Client: A tyrosine stands out from one helix of my target, ATPase inhibitor subunit zeta from the Rhizobium/Agrobacterium group, and an 87-residue minibinder is modelled lying across it.

The target sequence is: MVTLRDRANALETQFAYEQSFLFCAQSRRNRLLGLWVADQLGETDPQSFADALCDWSIAHFSDEELITKVSQEFDRAERPLDLDGLTNRMHTLLGDVMRDMRLA

The starting binder is: MERFFRNFLRNLRELVKLYKENKDLHDFKQGIKHWAFILKKDAKKYDPDDAKLAKERLKEIKEFMREEDVEKSLEKFVEKYYEKVIS

Folding the sequences together gives this model.
Amino acid sequence: MVTLRDRANALETQFAYEQSFLFCAQSRRNRLLGLWVADQLGETDPQSFADALCDWSIAHFSDEELITKVSQEFDRAERPLDLDGLTNRMHTLLGDVMRDMRLA
Amino acid sequence: MERFFRNFLRNLRELVKLYKENKDLHDFKQGIKHWAFILKKDAKKYDPDDAKLAKERLKEIKEFMREEDVEKSLEKFVEKYYEKVIS
């Protein structure tokens, strides 16, 4: 017989797994997004730019923070940013990453 | 403190399981850094003894992150401390 405590522990364990899965997916998404941003801004070292964005996202994991960070990079480069296009790209990339991680 | 640290260790244990499934070292290291950041942030909310313990554990993590086999080091870290918290 599964006790209430056993069921609660299983739910907490599943939640912890899902949180790690979600963070890793967001981290991969942010690296891919960083490569795209670097290409849009003409960065000479796209990998270093993407790595820096990924490192920044360790402490900033809301979509609002990410949008703000990318907007600041475009402003610094004096380039216009399509916010709706950015948001769509963030969602599409996250979905693609999560699908790939589940198929691995 | 025990509940707080228990959740941290559980998150690390489940991160190891995810790594064994996908073998992406970059994801694994980013995940460790993420959970370490959360522990550091949360430790500021606890009493001085709990915050000191969290700092000691975070120092151990920083040290083994430089090692060649981070997966093995993290597994040993979780095993070492998880049983002390769960009992």
């Amino acid at each position: 017989m599964v006790t209430l405590r056993d069921r609660a522990n299983a739910l907490e364990t599943q939640f912890a797994y899902e949180q790690s899965f979600l963070f890793c997916a967001q981290s991969r998404r942010n690296r891919l997004l960083g490569l795209w941003v670097a290409d849009q801004l003409g960065e000479t070292d796209p990998q270093s730019f993407a790595d820096a964005l990924c490192d920044w996202s360790i402490a900033h994991f809301s979509d609002e923070e990410l949008i703000t960070k990318v907007s600041q990079e475009f402003d610094r480069a004096e380039r216009p940013l399509d916010l709706d296009g950015l948001t769509n790209r963030m969602h599409t990339l996250l979905g693609d990453v999560m699908r790939d991680m589940r198929l691995a | 403190m025990e509940r707080f640290f228990r959740n941290f260790l559980r998150n690390l244990r489940e991160l190891v399981k995810l790594y064994k499934e996908n073998k992406d070292l970059h994801d694994f290291k980013q995940g460790i850094k993420h959970w370490a950041f959360i522990l550091k942030k949360d430790a500021k909310k606890y009493d001085p003894d709990d915050a000191k313990l969290a700092k000691e554990r975070l120092k151990e993590i920083k040290e083994f992150m430089r090692e060649e086999d981070v997966e093995k080091s993290l597994e040993k870290f979780v095993e070492k401390y998880y049983e002390k918290v769960i009992s």

Consultant: That tyrosine is target Y17. The binder's first helix follows the target from E12 to C24, a loop meets target R28, and the second helix reaches target F23, I58, A59 and F61. Every structure and outcome here is computed, with no binding measurements behind it. Edits are always to the binder, and each round builds on the best design so far, the reference.

Client: E21 hydrogen-bonds to target Y17, while D27 touches target C24 and forms a salt bridge with target R28. Is predicted binding preserved, improved or reduced following E21D and D27E?

Consultant: Reduced, so the starting design remains the reference. E27 keeps both partners, but D21 loses target Y17, probably because aspartate is too short, and some first-helix packing goes too.

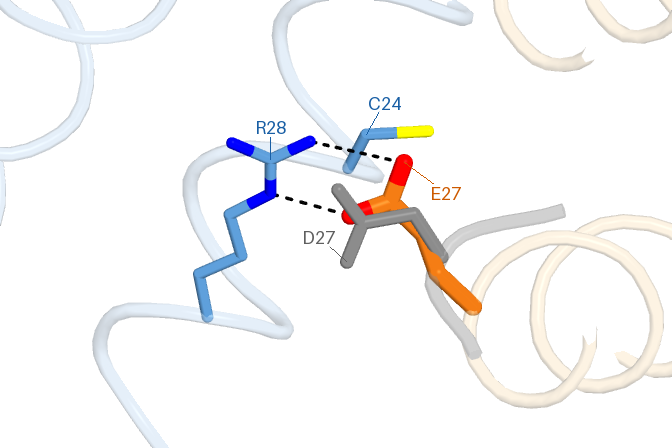
D27E beside target C24 and R28, with the old side chain gray, the new one orange and target residues blue. These views use one predicted model apiece and draw its polar contacts as dashes; some don't hold up in repeat predictions, and the text doesn't count them.

Client: R10 pairs with target E12 and rests on target A16. Does R10P, with E21V opposite target Y17, represent an improvement?

Consultant: No, a large predicted regression, with no reliable placement on the target. Proline tends to break helices, and neither new side chain can supply the old polar bonds.

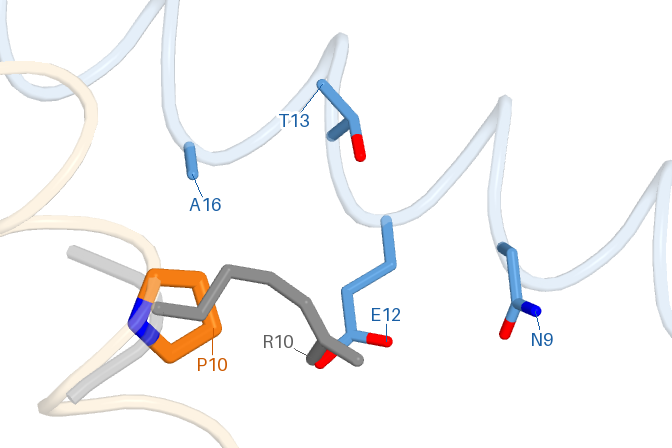
R10P with target N9, E12, T13 and A16.

Client: L18 nestles among target Y17, S20, F21 and C24, E21 bonds to that tyrosine, and W35 touches target Q19 and bonds to target S20. Does the L18W, E21W, W35Q variant bind more tightly than the reference?

Consultant: No, far less tightly by prediction, and its position is uncertain. Two tryptophans a turn apart may crowd target Y17.

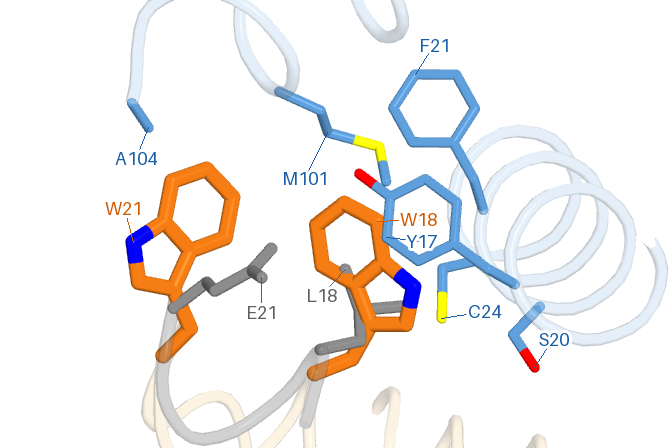
L18W and E21W with target Y17, S20, F21, C24, M101 and A104.

Client: On the second helix, Q30 and K33 both lean on target I58, and Q30 bonds to the backbone of target C54. Would Q30T with K33F hurt binding?

Consultant: Yes, it's predicted to hurt badly. No convincing complex emerges. Threonine may lack glutamine's reach, or the rigid ring may fit poorly.

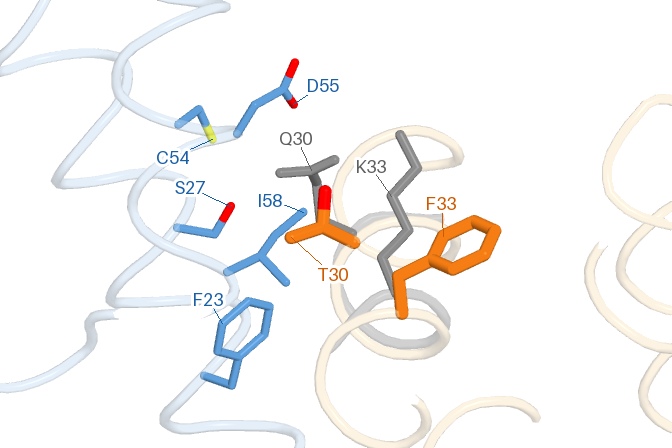
Q30T and K33F overlaid on the earlier pose, near target F23, C54 and I58.

Client: R10 and the loop's D24 form salt bridges with target E12 and R28 respectively, and L15 touches target S20. True or false: with R10Q, L15F and D24A, the binder no longer matches the reference.

Consultant: True, it is expected to bind far less well. The bound arrangement is unclear, though removing both charge pairs is a plausible cause.

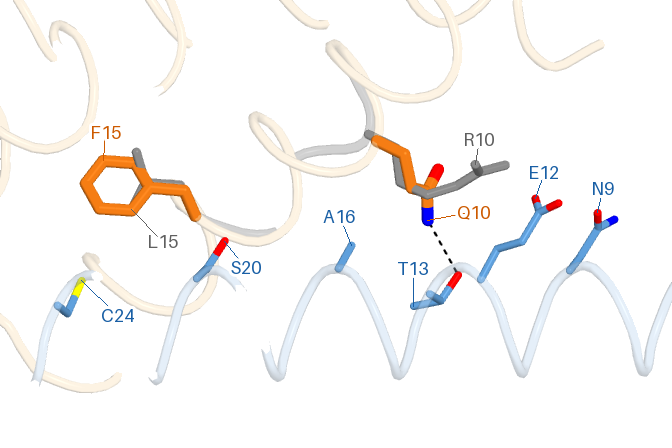
R10Q and L15F near target E12, A16 and S20.

Client: N11 only grazes target A16 and S20, and D27 pairs with target R28. Do N11F and D27K preserve, improve or reduce binding?

Consultant: They sharply reduce predicted binding, leaving no dependable placement. Lysine may repel target R28, and phenylalanine may be too bulky.

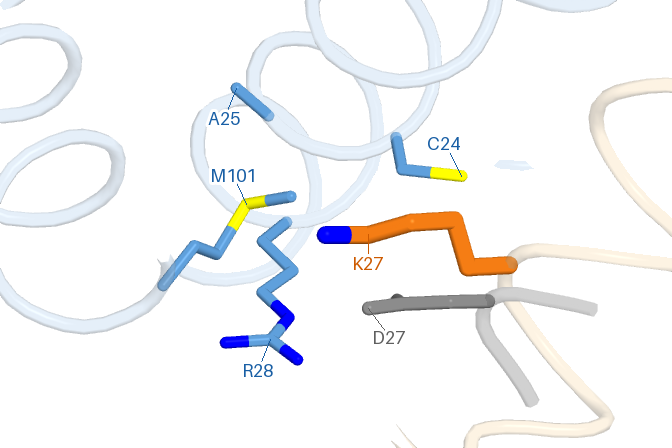
D27K overlaid on the earlier pose, near target C24 and R28.

Client: E14 lies against target T13, A16 and Y17, and E21 bonds to the same tyrosine. Is E14M with E21M an improvement?

Consultant: No, a large computed regression. M14 keeps those neighbours, but M21 only brushes target Y17 and A104. Binder H26 gains a bond to target R31, while R10, R13 and L18 lose contacts. Methionine's inability to replace the glutamate's hydrogen bond probably contributes.

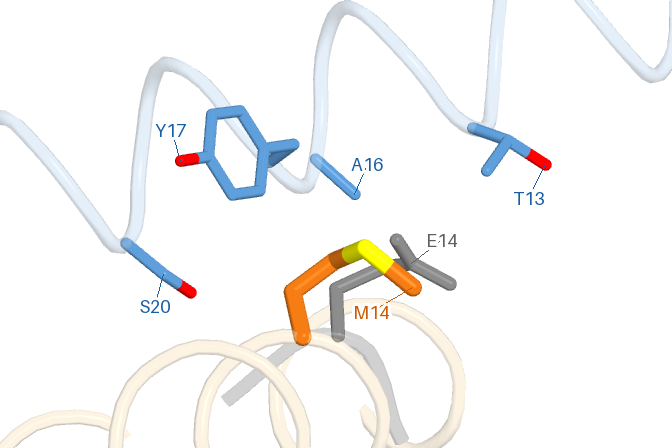
E14M with target T13, A16, Y17 and S20.

Client: L18 sits between target Y17, S20, F21 and C24, and F37 covers target A59 and F61. Does the L18E, F37L variant bind more tightly?

Consultant: No, much less tightly in the prediction, with no trustworthy pose. Burying a charge among largely nonpolar neighbours is a likely cost.

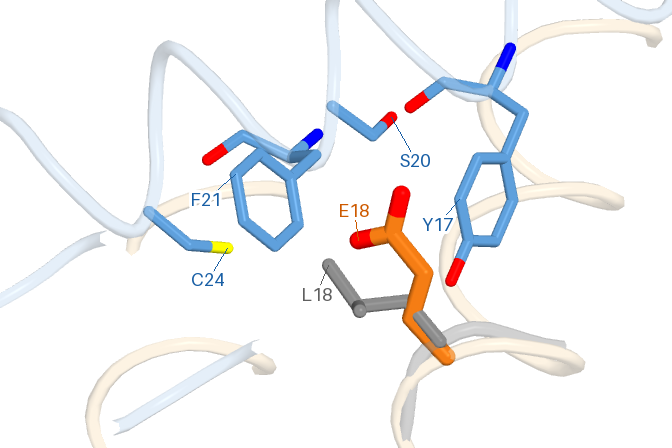
L18E overlaid on the earlier pose, among target Y17, S20, F21 and C24.

Client: R10 pairs with target E12, R13 bonds to target T13, and K33 touches target I58. Would R10K, R13D and K33Y hurt how the binder sticks?

Consultant: Yes, severely, by prediction. Its contacts cannot be read reliably, but a new negative charge near target E12 may be unwelcome.

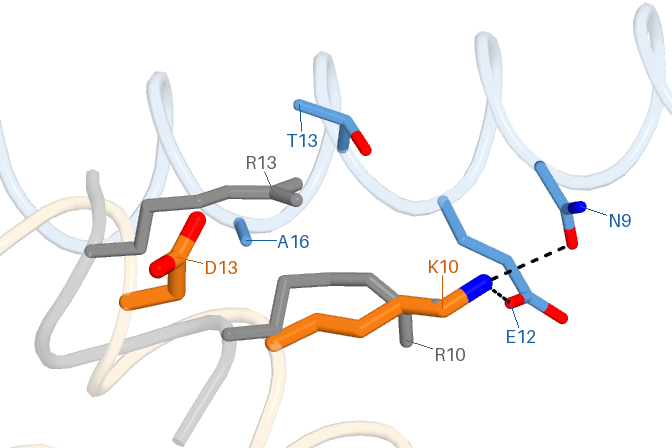
R10K and R13D with target N9, E12, T13 and A16.

Client: E21 bonds to target Y17, N22 skims target R28 and M101, and Q30 meets target C54 and I58. True or false: E21Y, N22Q and Q30V leave binding poorer than the reference's.

Consultant: True, it is predicted to be far poorer. Y21 bonds to the backbone of target R102, Q22 bonds to target R28 and M101, and V30 touches target F23. These apparently do not repay the lost bonds to target Y17, C54 and T13.

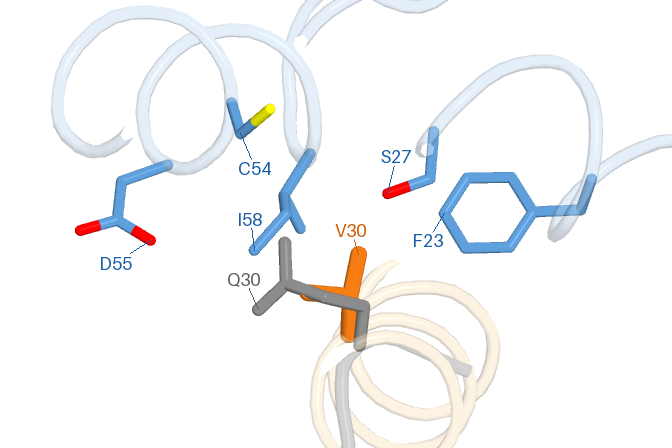
Q30V near target F23, C54 and I58.

Client: L15 touches target S20, N22 skims target R28 and M101, and E71, on the fourth helix, has no lasting target contact. Is binding preserved, improved or reduced following L15H, N22L and E71L?

Consultant: Improved, the prediction says, and all three edits enter the reference. H15 still rests on target S20 and now hydrogen-bonds to it. L22 makes only glancing contacts and L71 no steady ones, while target T13 gains packing from R10 and loses its bond to R13. Histidine suiting the serine hydroxyl is a reasonable explanation, but no edit is isolated.

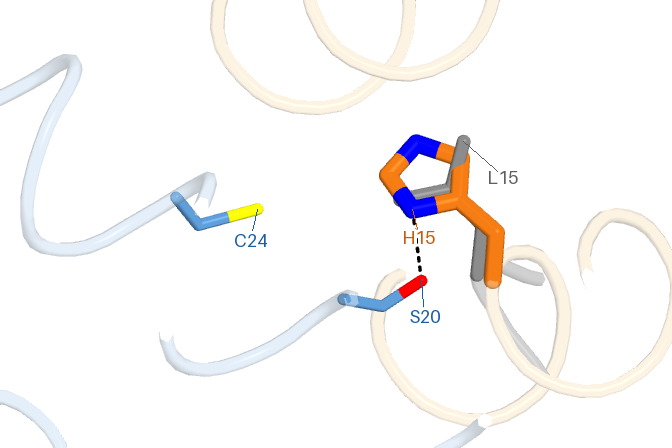
L15H with target S20 and C24.

Client: E14 lies on target T13, A16 and Y17, and K17 also touches that tyrosine. Does swapping their charges, E14K with K17E, improve on the new reference?

Consultant: No, it is a large predicted regression. K14 keeps its neighbours, but E17 leaves target Y17. L22 settles against target M101, yet R10, L18 and Q30 each lose some packing, suggesting the swap disturbs the wider fit.

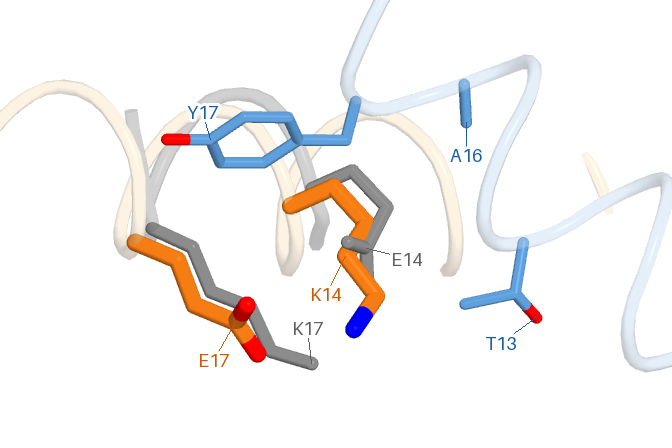
E14K and K17E with target T13, A16 and Y17.

Client: R3 has no steady partner, while L18 meets target Y17, S20, F21 and C24. Does the R3M, L18M variant bind more tightly than the reference?

Consultant: No, less tightly, as modelled. M18 keeps the same neighbours, W35 loses its bond to target S20, and target T13 trades R10 for R13. Branched leucine may fill this space better than flexible methionine.

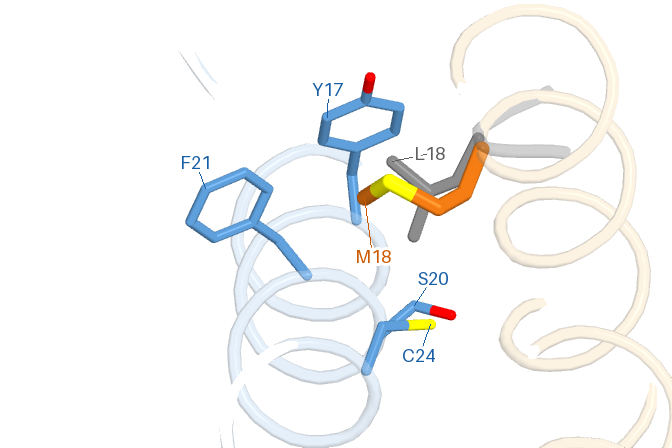
L18M among target Y17, S20, F21 and C24.

Client: R10 spans target E12, T13 and A16, and Q30 now rests on target F23 and I58. Would R10F with Q30P hurt?

Consultant: Yes, it's predicted to hurt greatly, and no clear binding mode remains. Phenylalanine cannot form the salt bridge, and proline probably distorts the second helix.

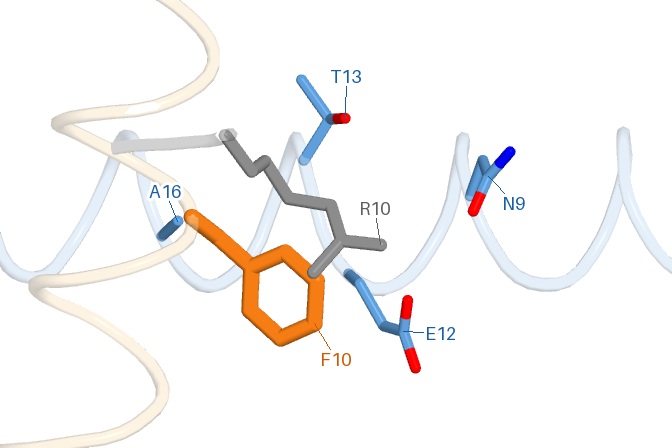
R10F with target N9, E12, T13 and A16.

Client: R3 again has no steady partner, and E14 contacts target T13, A16 and Y17. True or false: with R3I and E14K, binding falls below the reference's.

Consultant: True, far below in the prediction, without a credible pose. Both variants carrying E14K fare badly, which casts suspicion on lysine there, though neither tests it alone.

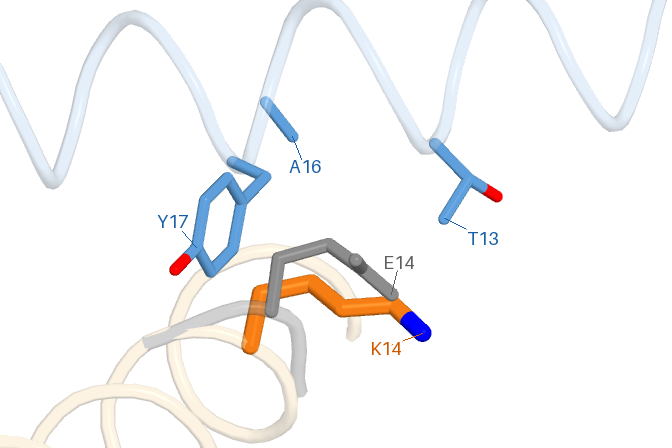
E14K with target T13, A16 and Y17.

Client: E21 bonds to target Y17, and K33 lies along target I58. Is binding preserved, improved or reduced following E21L and K33I?

Consultant: Greatly reduced, by computation, and the placement is unresolved. Leucine cannot bond to the tyrosine hydroxyl, and isoleucine may lack lysine's reach.

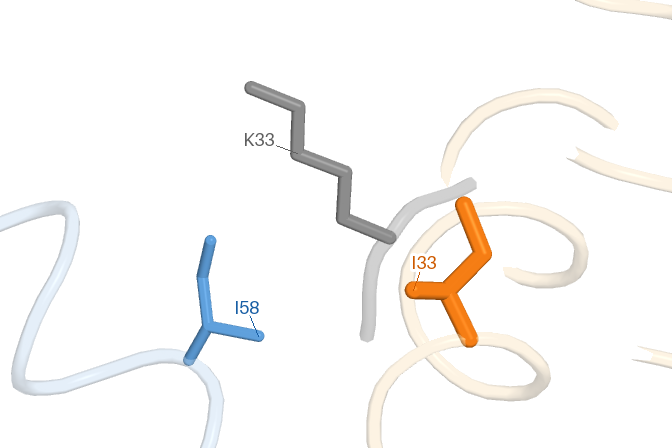
K33I overlaid on the earlier pose, beside target I58.

Client: R13 now only grazes target T13, W35 meets target Q19 and S20, and F37 covers target A59 and F61. Do R13K, W35H and F37L represent an improvement?

Consultant: No, a predicted regression. K13 has no steady contact, H35 hardly reaches target S20, and L37 touches target I58 and A59 but leaves target F61. The smaller side chains probably cover this surface less well.

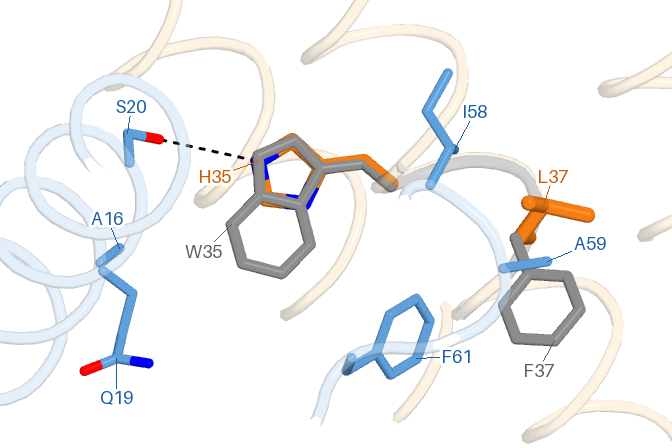
F37L and W35H near target Q19, S20, I58, A59 and F61.

Client: D24 brushes target R28, K33 touches target I58, and F37 rests on target A59 and F61. Does the D24T, K33F, F37H variant bind more tightly?

Consultant: No, it is expected to bind far less tightly, with no assured position. Histidine may be too polar for that patch, and K33F may again fit poorly.

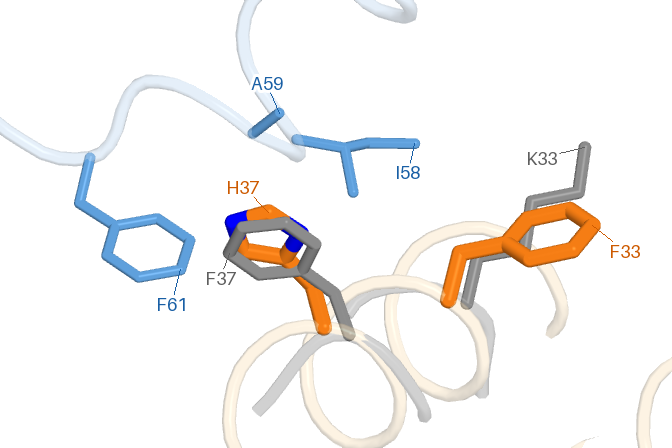
F37H and K33F with target I58, A59 and F61.

Client: D27 touches target C24 and pairs with target R28, while W35 touches target Q19 and bonds to target S20. Would D27T with W35F hurt?

Consultant: No, it's predicted to help, actually, and both edits join the reference. T27 keeps target C24 without the salt bridge, and F35 lies against target S20 without a hydrogen bond. L22 and D24 gain packing with target M101 and R28 respectively, while I38 leaves target F61. The binder may seat better overall, but the credit cannot be divided.

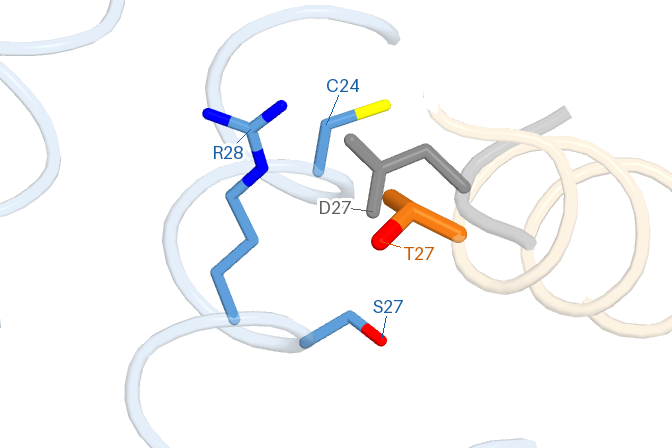
D27T with target C24, S27 and R28.

Client: Which design comes out best overall?

Consultant: The one carrying L15H, N22L, D27T, W35F and E71L. It is predicted to be far better than the start, with a confidently modelled interface.

Its sequence is: MERFFRNFLRNLREHVKLYKELKDLHTFKQGIKHFAFILKKDAKKYDPDDAKLAKERLKEIKEFMREEDVLKSLEKFVEKYYEKVIS

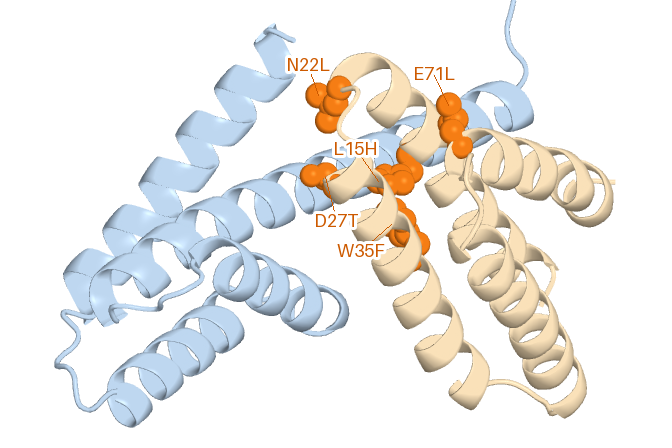
The final complex, with the target pale blue, the binder pale orange and side chains that differ from the start as orange spheres.

Client: What does this target want from a binder?

Consultant: On the first helix, the predictions favor R10 pairing with target E12, E14 lying across target T13, A16 and Y17, and E21 reaching far enough to hydrogen-bond to that tyrosine. Among them, H15 gives target S20 a polar partner, and medium-sized, nonpolar L18 fills the space beside target F21 and C24.

Further along, they favor L22 against target M101, acidic D24 at target R28 and small T27 on target C24. Long, flexible Q30 and K33 flank target I58, while the rings of H34 and F37 cover target F61. Phenylalanine serves at binder position 35, so the tryptophan's hydrogen bond, like the salt bridge from position 27, appears dispensable in this setting.

They disfavor variants with proline in either contact helix, reversed charges at binder positions 13, 14 or 27, or replacements for R10, L18, E21, Q30, K33 or F37. Because every round combines edits, each of these single-position preferences remains an inference.